# An antibody Fv against a Flavobacterium Hpt domain

A histidine on one of the target's helices marked the site, with aromatic, aliphatic and charged side chains around it. The target was an Hpt domain-containing protein from Flavobacterium sp., possibly a single domain of it, and the binder was an antibody Fv. All structures and effects on binding described here came from computational prediction, and none from experiment.

Target sequence: MAINYNLAKVFALADGDTDFVLKIARIFVEDVPKDLKELEKAIKQKKYEEAFLFAHKIKPSLELFGMLITHDDIILIESWAQLKGKRKEIAATFDSIKIQIGKAIKEIKKDYSIQ

Starting design: VH: QVQLLQGGAGLLKPSETLSLTCAVYGGYFRLYIWSWIRQPPGKGLEWIGEIRHNGRTNYNPSLESRISISVDTSKNQVFLRVRFVTAADTAVYFCSGRGILTPSYDALGIWGQGTMVTVSS VL: DIVMTQSPLSLPVTPGEPASISCRSSQSLVSSDGYSNLVWYLQKPGQAPHLLIYLASFRESGVPGRFSGSGSGTDFTLKISRVEVEDVGVYYCMQKGEGLFTFGQGTKLEIK

Modelled complex:
């Protein structure tokens, strides 16, 4: 049983199609880390529009994979970008997101045999 | 990439039922919310309604009494029916999709080629 | 319930010059996460509309950098920094709110 993600919503979309579940898992594993790298870069450079965009892009994937705490943290990143905050205000929140996504990716790769 | 190919009726008489089909090719039918939009000749765009892969619909209230949108998820097809057509229903009809996992998830990101429907007077 | 009003409705432009199109909503389009759900489309002659700008200011993939969107709340602008002949067509703004999509009337951009 996975601790760091929950596929109930993915299973509802799949309606018994197990190949679809694997495809969605691959999309998460491939796309979310790339978007997270871009988000990290945007935060460091105080590119607030880019930070909002990548946080906004990651958000539906976190909801779909049942990562509710991480989803709430990504909303804090969106708000920080909108308010044009200081990097030190959001650093701990971003580090938490990075850790939680990293844990979920490792579990998904193991559970679905993804390189 | 996801592609939309439209088919269905071109010429109708008043009071008939308009029936249109949108076939979805490529990827991930279940990751989109599908819409129908129409455009009378020389006029602007009017959203008709949308449907999710599970059959749940949301219609434009001004048209709701006459329209039905449905899906066949096993065939990746979306359908529009408009009952009791009049000359006012003459328009180009578009199907469109919005992806739920993109940052543009509230925008109509992919569009079919359009189907001209003429209702005789 | 939300009315989207575009200005101008017709916009003749010389190639190479800038263009600006206004869209005004009857109600604020600011969502719970603070951004405005305003979208711009271009419908080239004989084609379906295609997505240009979403969330008021973000370009869709493949859209040239000469297109930019701005605004928040009720007042929005699409700008083309240097109009090219392939930019002709009808520009529509659109909002999504309360489960309903509403388009502006369109702005026809033409070459003088």

Residues are numbered sequentially along each chain, not by an antibody scheme. Each trial was made on the best design so far, the parent, and compared with it.

## CDR-H1 and the contacts across the site

Trial 1 combined heavy-chain Arg30Gly with light-chain Tyr54Ser. Arg30 had formed a salt bridge with target Asp17, hydrogen-bonded to the Leu13 backbone and lain against Leu13, Ala14 and Phe20, while Tyr54, a framework residue, had touched target Leu53. Computed binding went down sharply, and the variant could not be placed reliably on the target. Both edits stripped away contacting side chains, so either could have been responsible.

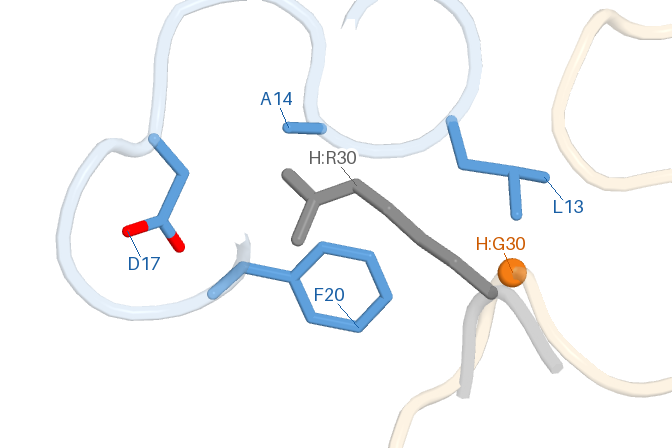
Heavy-chain Arg30Gly, laid onto the parent's pose near target Leu13, Ala14, Asp17 and Phe20, with the old side chain gray, the new one orange and target residues blue. In every panel, a dashed line is a polar contact in that particular model; the text goes by what most predictions agree on, which may be fewer bonds.

Trial 2 made the edit Leu31Asp in heavy-chain CDR-H1, where the leucine had rested on target Phe20 and Ile24. This was predicted to destabilize the complex severely, leaving no dependable pose. A carboxylate pressed against those hydrophobic side chains would probably lose its water without finding a polar partner.

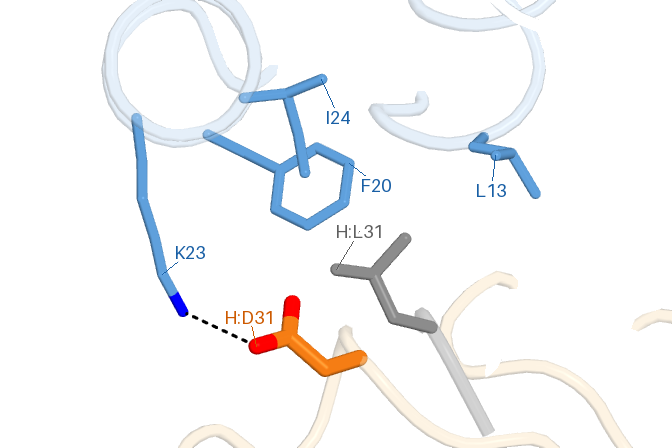
Heavy-chain Leu31Asp near target Leu13, Phe20, Lys23 and Ile24.

Trial 3 paired heavy-chain Tyr105Phe, in CDR-H3, with light-chain Leu55Phe, in CDR-L2. Both old residues had touched target His56, and Tyr105 had also hydrogen-bonded to it and leaned on Pro60. The pair was predicted to impair binding greatly, and the binder's position became uncertain. The missing hydroxyl and crowding beside the histidine were both plausible causes.

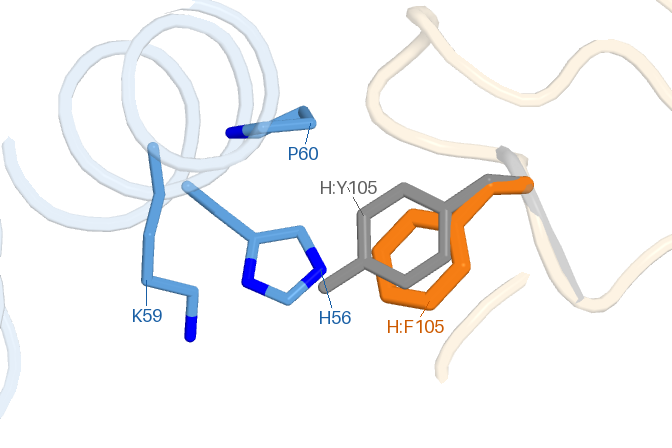
Heavy-chain Tyr105Phe, laid onto the parent's pose beside target His56, Lys59 and Pro60.

Trial 4 introduced heavy-chain Leu31Phe and Ile100Leu. Leu31 had covered target Phe20 and Ile24, whereas Ile100, in CDR-H3, had only grazed Leu13 and Pro60. Computed binding went far down, again without a trustworthy pose. The ring may have been too bulky for the leucine's place, though the edits were not separated.

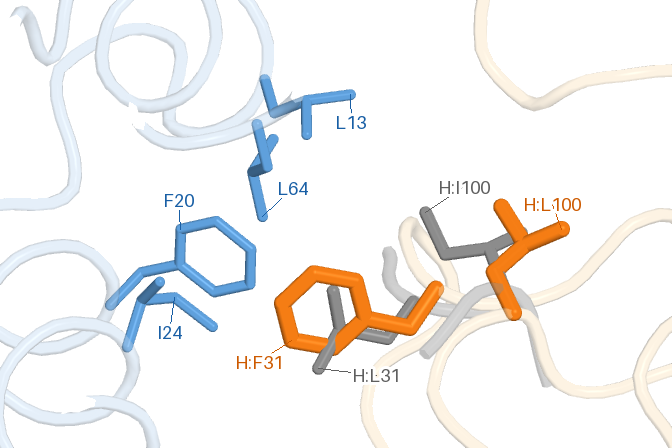
Heavy-chain Leu31Phe and Ile100Leu with target Leu13, Phe20, Ile24 and Leu64.

## CDR-H3 and CDR-L2 along the His56 helix

In trial 5, heavy-chain Tyr105Trp came with light-chain Phe58Tyr. Tyr105 had engaged target His56 and Pro60, and Phe58 had spread over Glu49, Phe52 and Leu53. The edits were predicted to impair binding, and no reliable pose emerged. Each enlarged an aromatic residue already in contact, so there may have been too little room at one site or both.

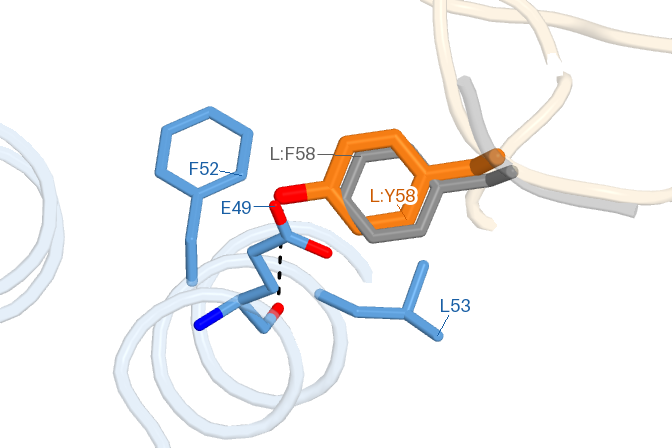
Light-chain Phe58Tyr beside target Glu49, Phe52 and Leu53.

Trial 6 joined heavy-chain Ile100Leu to Pro103Thr. Ile100 had brushed target Leu13 and Pro60, and Pro103 had sat on Leu53 and Lys57. Computed binding was essentially unchanged, and the parent was retained. Thr103 kept the proline's partners, while Leu100 only skimmed Pro60. Both positions seemed to allow some variation, which made Leu31Phe the likelier cause of the loss in trial 4.

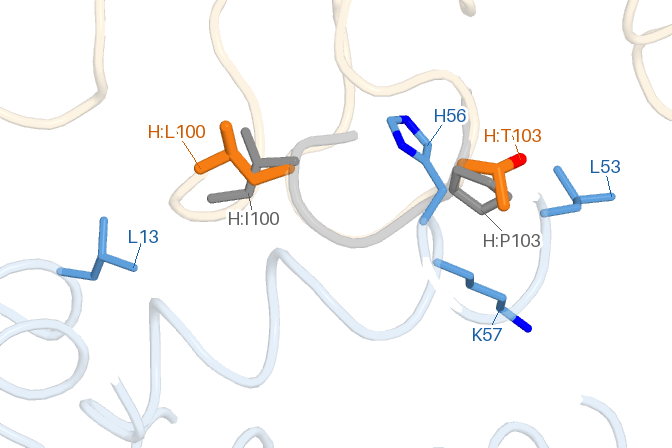
Heavy-chain Pro103Thr and Ile100Leu with target Leu13, Leu53, His56 and Lys57.

Trial 7 made the light-chain edits Leu55Glu and Phe58Leu, replacing residues that had touched target His56 and the Glu49, Phe52 and Leu53 patch, respectively. Together they were predicted to destabilize the complex. Glu55 hydrogen-bonded to His56, but heavy-chain Tyr105 lost its hold on that histidine, and Leu58 reached only Phe52. Other contacts shifted, including a new hydrogen bond from light-chain Tyr35 to target Glu78. The gains apparently did not repay the displaced tyrosine and the reduced hydrophobic cover.

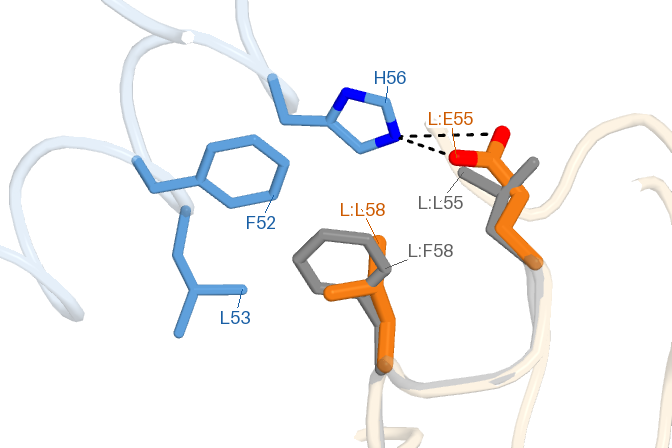
Light-chain Phe58Leu and Leu55Glu near target Phe52, Leu53 and His56, with the parent laid onto the new pose.

## The heavy- and light-chain flanks

Trial 8 tested heavy-chain Ile33His, at a CDR-H1 position with no persistent target contact. Computed binding went up, and this variant became the parent. His33 made no lasting contact either, so the contacts did not explain the gain. An effect on the neighbouring loops was possible but unproven.

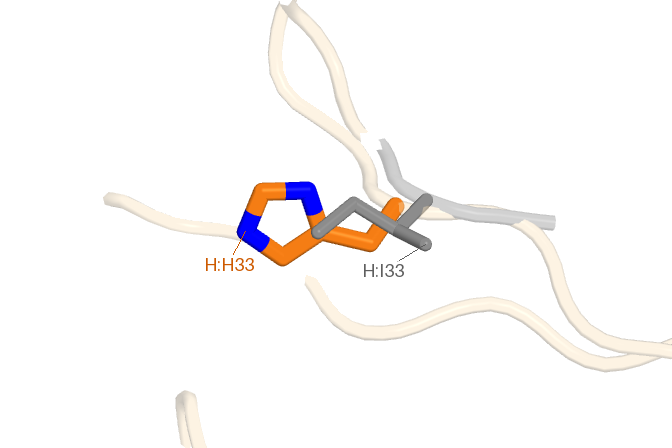
Heavy-chain Ile33His, with no target residue near enough to be drawn.

Trial 9 brought together light-chain Leu55Arg and Phe58Tyr. The leucine had lain against target His56, and the phenylalanine against Glu49, Phe52 and Leu53. A large predicted destabilization followed, with no well-defined pose. Arginine may have been too long or too polar for this spot, but Phe58Tyr had also appeared in the loss in trial 5, so neither edit could be cleared.

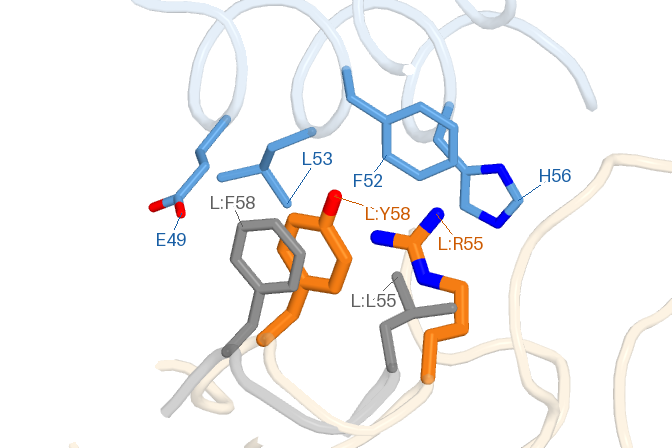
Light-chain Phe58Tyr and Leu55Arg with target Glu49, Phe52, Leu53 and His56.

Trial 10 combined heavy-chain His53Tyr, in CDR-H2, with light-chain Tyr35Trp, in CDR-L1. His53 had touched target Leu13, and in this parent Tyr35 had touched Phe52 and His56. Predicted binding held about level, and the edits were not kept. Tyr53 stayed on Leu13, while Trp35 met Phe52 and Gln82. These positions seemed to have space for larger rings without profiting from them.

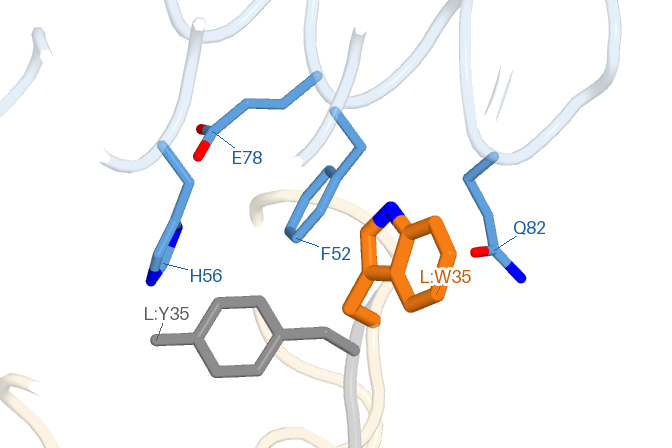
Light-chain Tyr35Trp among target Phe52, His56, Glu78 and Gln82.

Trial 11 returned to the heavy-chain leucine on target Phe20 and Ile24 with Leu31Met. Computed binding went down, although methionine reached the same partners. Taken with the aspartate and phenylalanine variants, this suggested that hydrophobicity alone was insufficient and that leucine's compact, branched shape suited the patch.

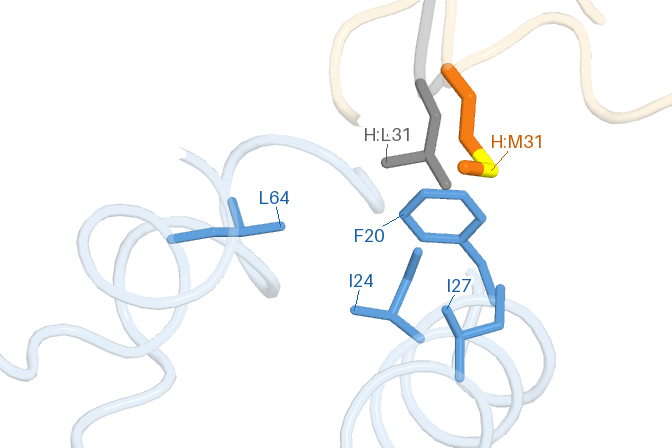
Heavy-chain Leu31Met with target Phe20, Ile24, Ile27 and Leu64.

Trial 12 made heavy-chain His53Gln, at the contact with target Leu13. The predicted stability of the complex hardly moved, and the parent stayed. Glutamine touched Leu13 just as histidine and tyrosine had, so this contact probably did not need a ring.

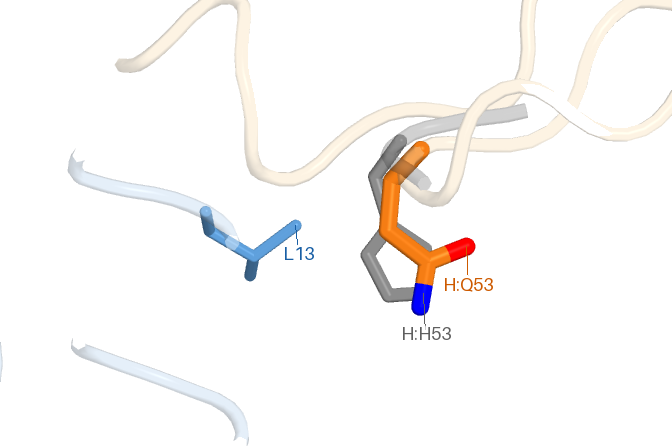
Heavy-chain His53Gln beside target Leu13.

## Opposite His56 and Pro60

Trial 13 tested heavy-chain Tyr105Val alone, replacing the residue that had hydrogen-bonded to target His56 and covered it and Pro60. The edit was predicted to impair binding severely. Valine kept no stable contact, although heavy-chain Leu101 picked up target Leu64. The short side chain was probably unable to span the gap, and it had no group for the hydrogen bond.

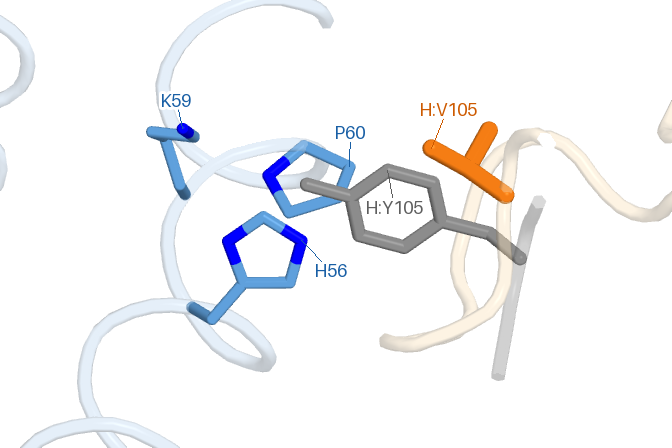
Heavy-chain Tyr105Val opposite target His56, Lys59 and Pro60.

Trial 14 replaced the same tyrosine, with the same partners, through heavy-chain Tyr105His. Computed binding went down, though less than with valine. Histidine preserved both the hydrogen bond to target His56 and the packing on His56 and Pro60. Nearby, however, light-chain Asp33 lost its salt bridge to target Lys59, and light-chain Tyr35 left His56 and touched Gln82. A shorter polar ring thus seemed a partial substitute, with tyrosine's particular reach perhaps setting how the surrounding loops sat.

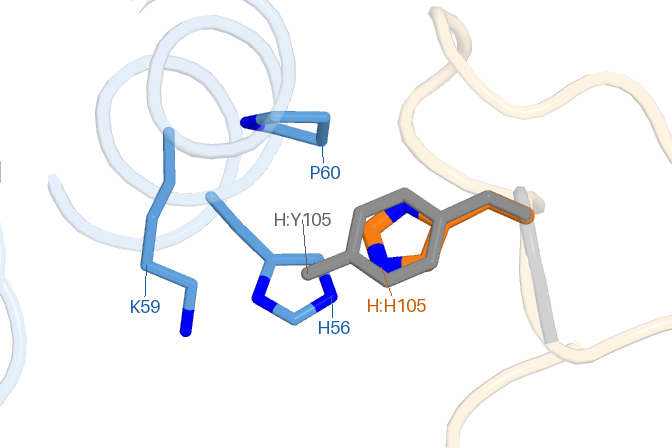
Heavy-chain Tyr105His opposite target His56, Lys59 and Pro60.

## Around Asp17, Glu49 and Leu53

Trial 15 made heavy-chain Arg30Thr. In the parent, the arginine had paired with target Asp17, hydrogen-bonded to the Leu13 and Ala14 backbone and rested on Phe20. The complex was predicted to be strongly destabilized, and its geometry could not be trusted. Threonine, like glycine in trial 1, lacked both the length and the positive charge that probably anchored CDR-H1 at the Asp17 loop.

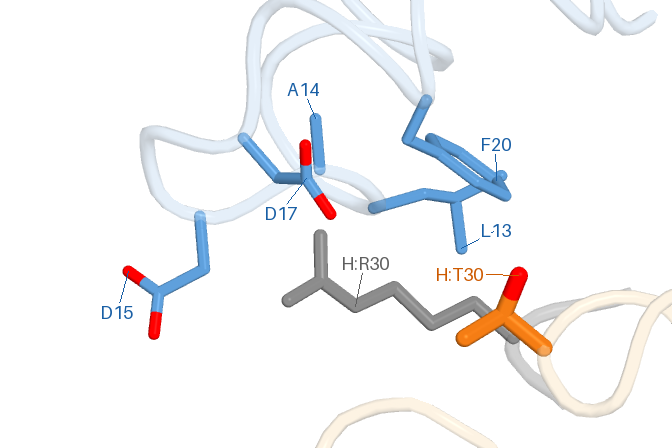
Heavy-chain Arg30Thr near target Leu13, Ala14, Asp15, Asp17 and Phe20.

Trial 16 paired heavy-chain Tyr28Leu with light-chain Ser57Lys. Tyr28 had lain on target Lys23 and Ile27, whereas Ser57, in CDR-L2, had no regular partner. The pair was predicted to improve binding and was carried forward. Leu28 settled on target Phe20, and Lys57 formed a salt bridge with target Glu49. Heavy-chain Arg30 lost its hydrogen bond to the Ala14 backbone, and light-chain Tyr35 its contact with His56. The added cover on Phe20, the new charge pair or both could have outweighed those losses.

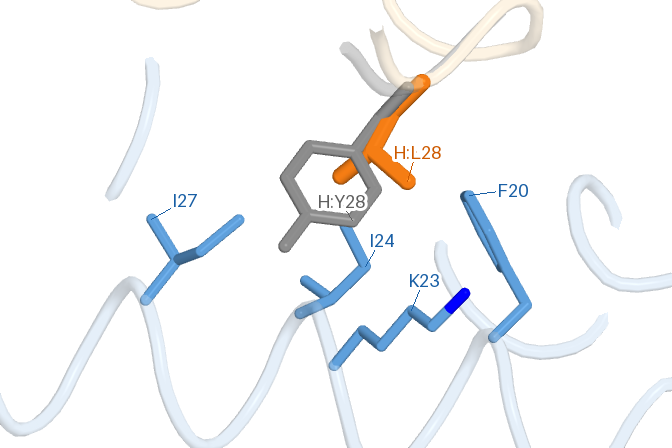
Heavy-chain Tyr28Leu with target Phe20, Lys23, Ile24 and Ile27.

Trial 17 made heavy-chain Pro103Ala, where the proline had touched target Leu53 and Lys57. This was predicted to stabilize the complex, and the edit was kept. Alanine had the same partners, as threonine had in trial 6, so the contacts left the gain unexplained. Its small size or freer backbone may have let CDR-H3 sit more comfortably.

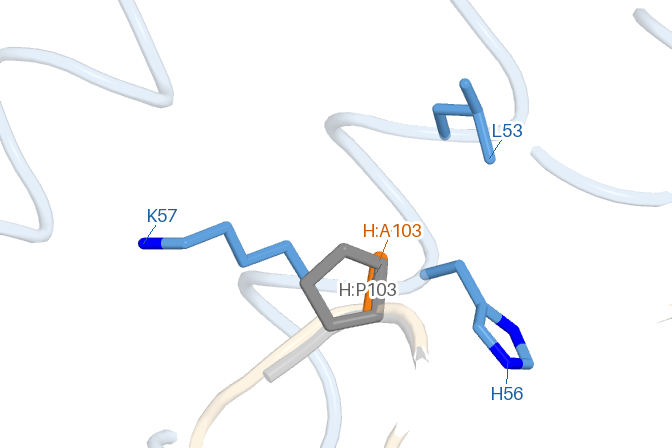
Heavy-chain Pro103Ala beside target Leu53, His56 and Lys57.

## The assembled interface

The best design came from trial 17 and carried heavy-chain Tyr28Leu, Ile33His and Pro103Ala with light-chain Ser57Lys. Its computed binding was far above that of the starting design, and its interface was modelled with confidence.

Final design: VH: QVQLLQGGAGLLKPSETLSLTCAVYGGLFRLYHWSWIRQPPGKGLEWIGEIRHNGRTNYNPSLESRISISVDTSKNQVFLRVRFVTAADTAVYFCSGRGILTASYDALGIWGQGTMVTVSS VL: DIVMTQSPLSLPVTPGEPASISCRSSQSLVSSDGYSNLVWYLQKPGQAPHLLIYLAKFRESGVPGRFSGSGSGTDFTLKISRVEVEDVGVYYCMQKGEGLFTFGQGTKLEIK

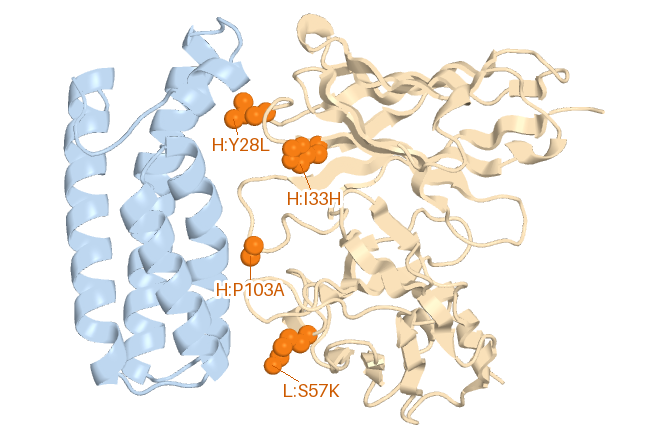
The whole final complex, with the target pale blue, the binder pale orange and side chains that differ from the start as orange spheres.

The clearest predicted preferences were in the heavy chain: a long, positive arginine at 30 for target Asp17, leucine at 31 for Phe20 and Ile24, and tyrosine at 105 for His56 and Pro60. The predictions also favored alanine at heavy-chain 103 and, for no evident reason, histidine at 33. Leucine at heavy-chain 28, on Phe20, and lysine at light-chain 57, opposite Glu49, were favored as a pair.

Light-chain Tyr54, Leu55 and Phe58 covered the target's Phe52, Leu53 and His56 surface. The predictions favored leaving them in place, although they were only ever changed alongside other residues. Heavy-chain 53 was more permissive, as heavy-chain 100 and light-chain 35 appeared to be in paired edits.

The predictions argued against shortening heavy-chain Arg30, introducing charge or a different shape at Leu31, and replacing Tyr105 even with another polar ring. Extra bulk or charge at light-chain 55, beside target His56, also appeared only in variants with weaker computed binding.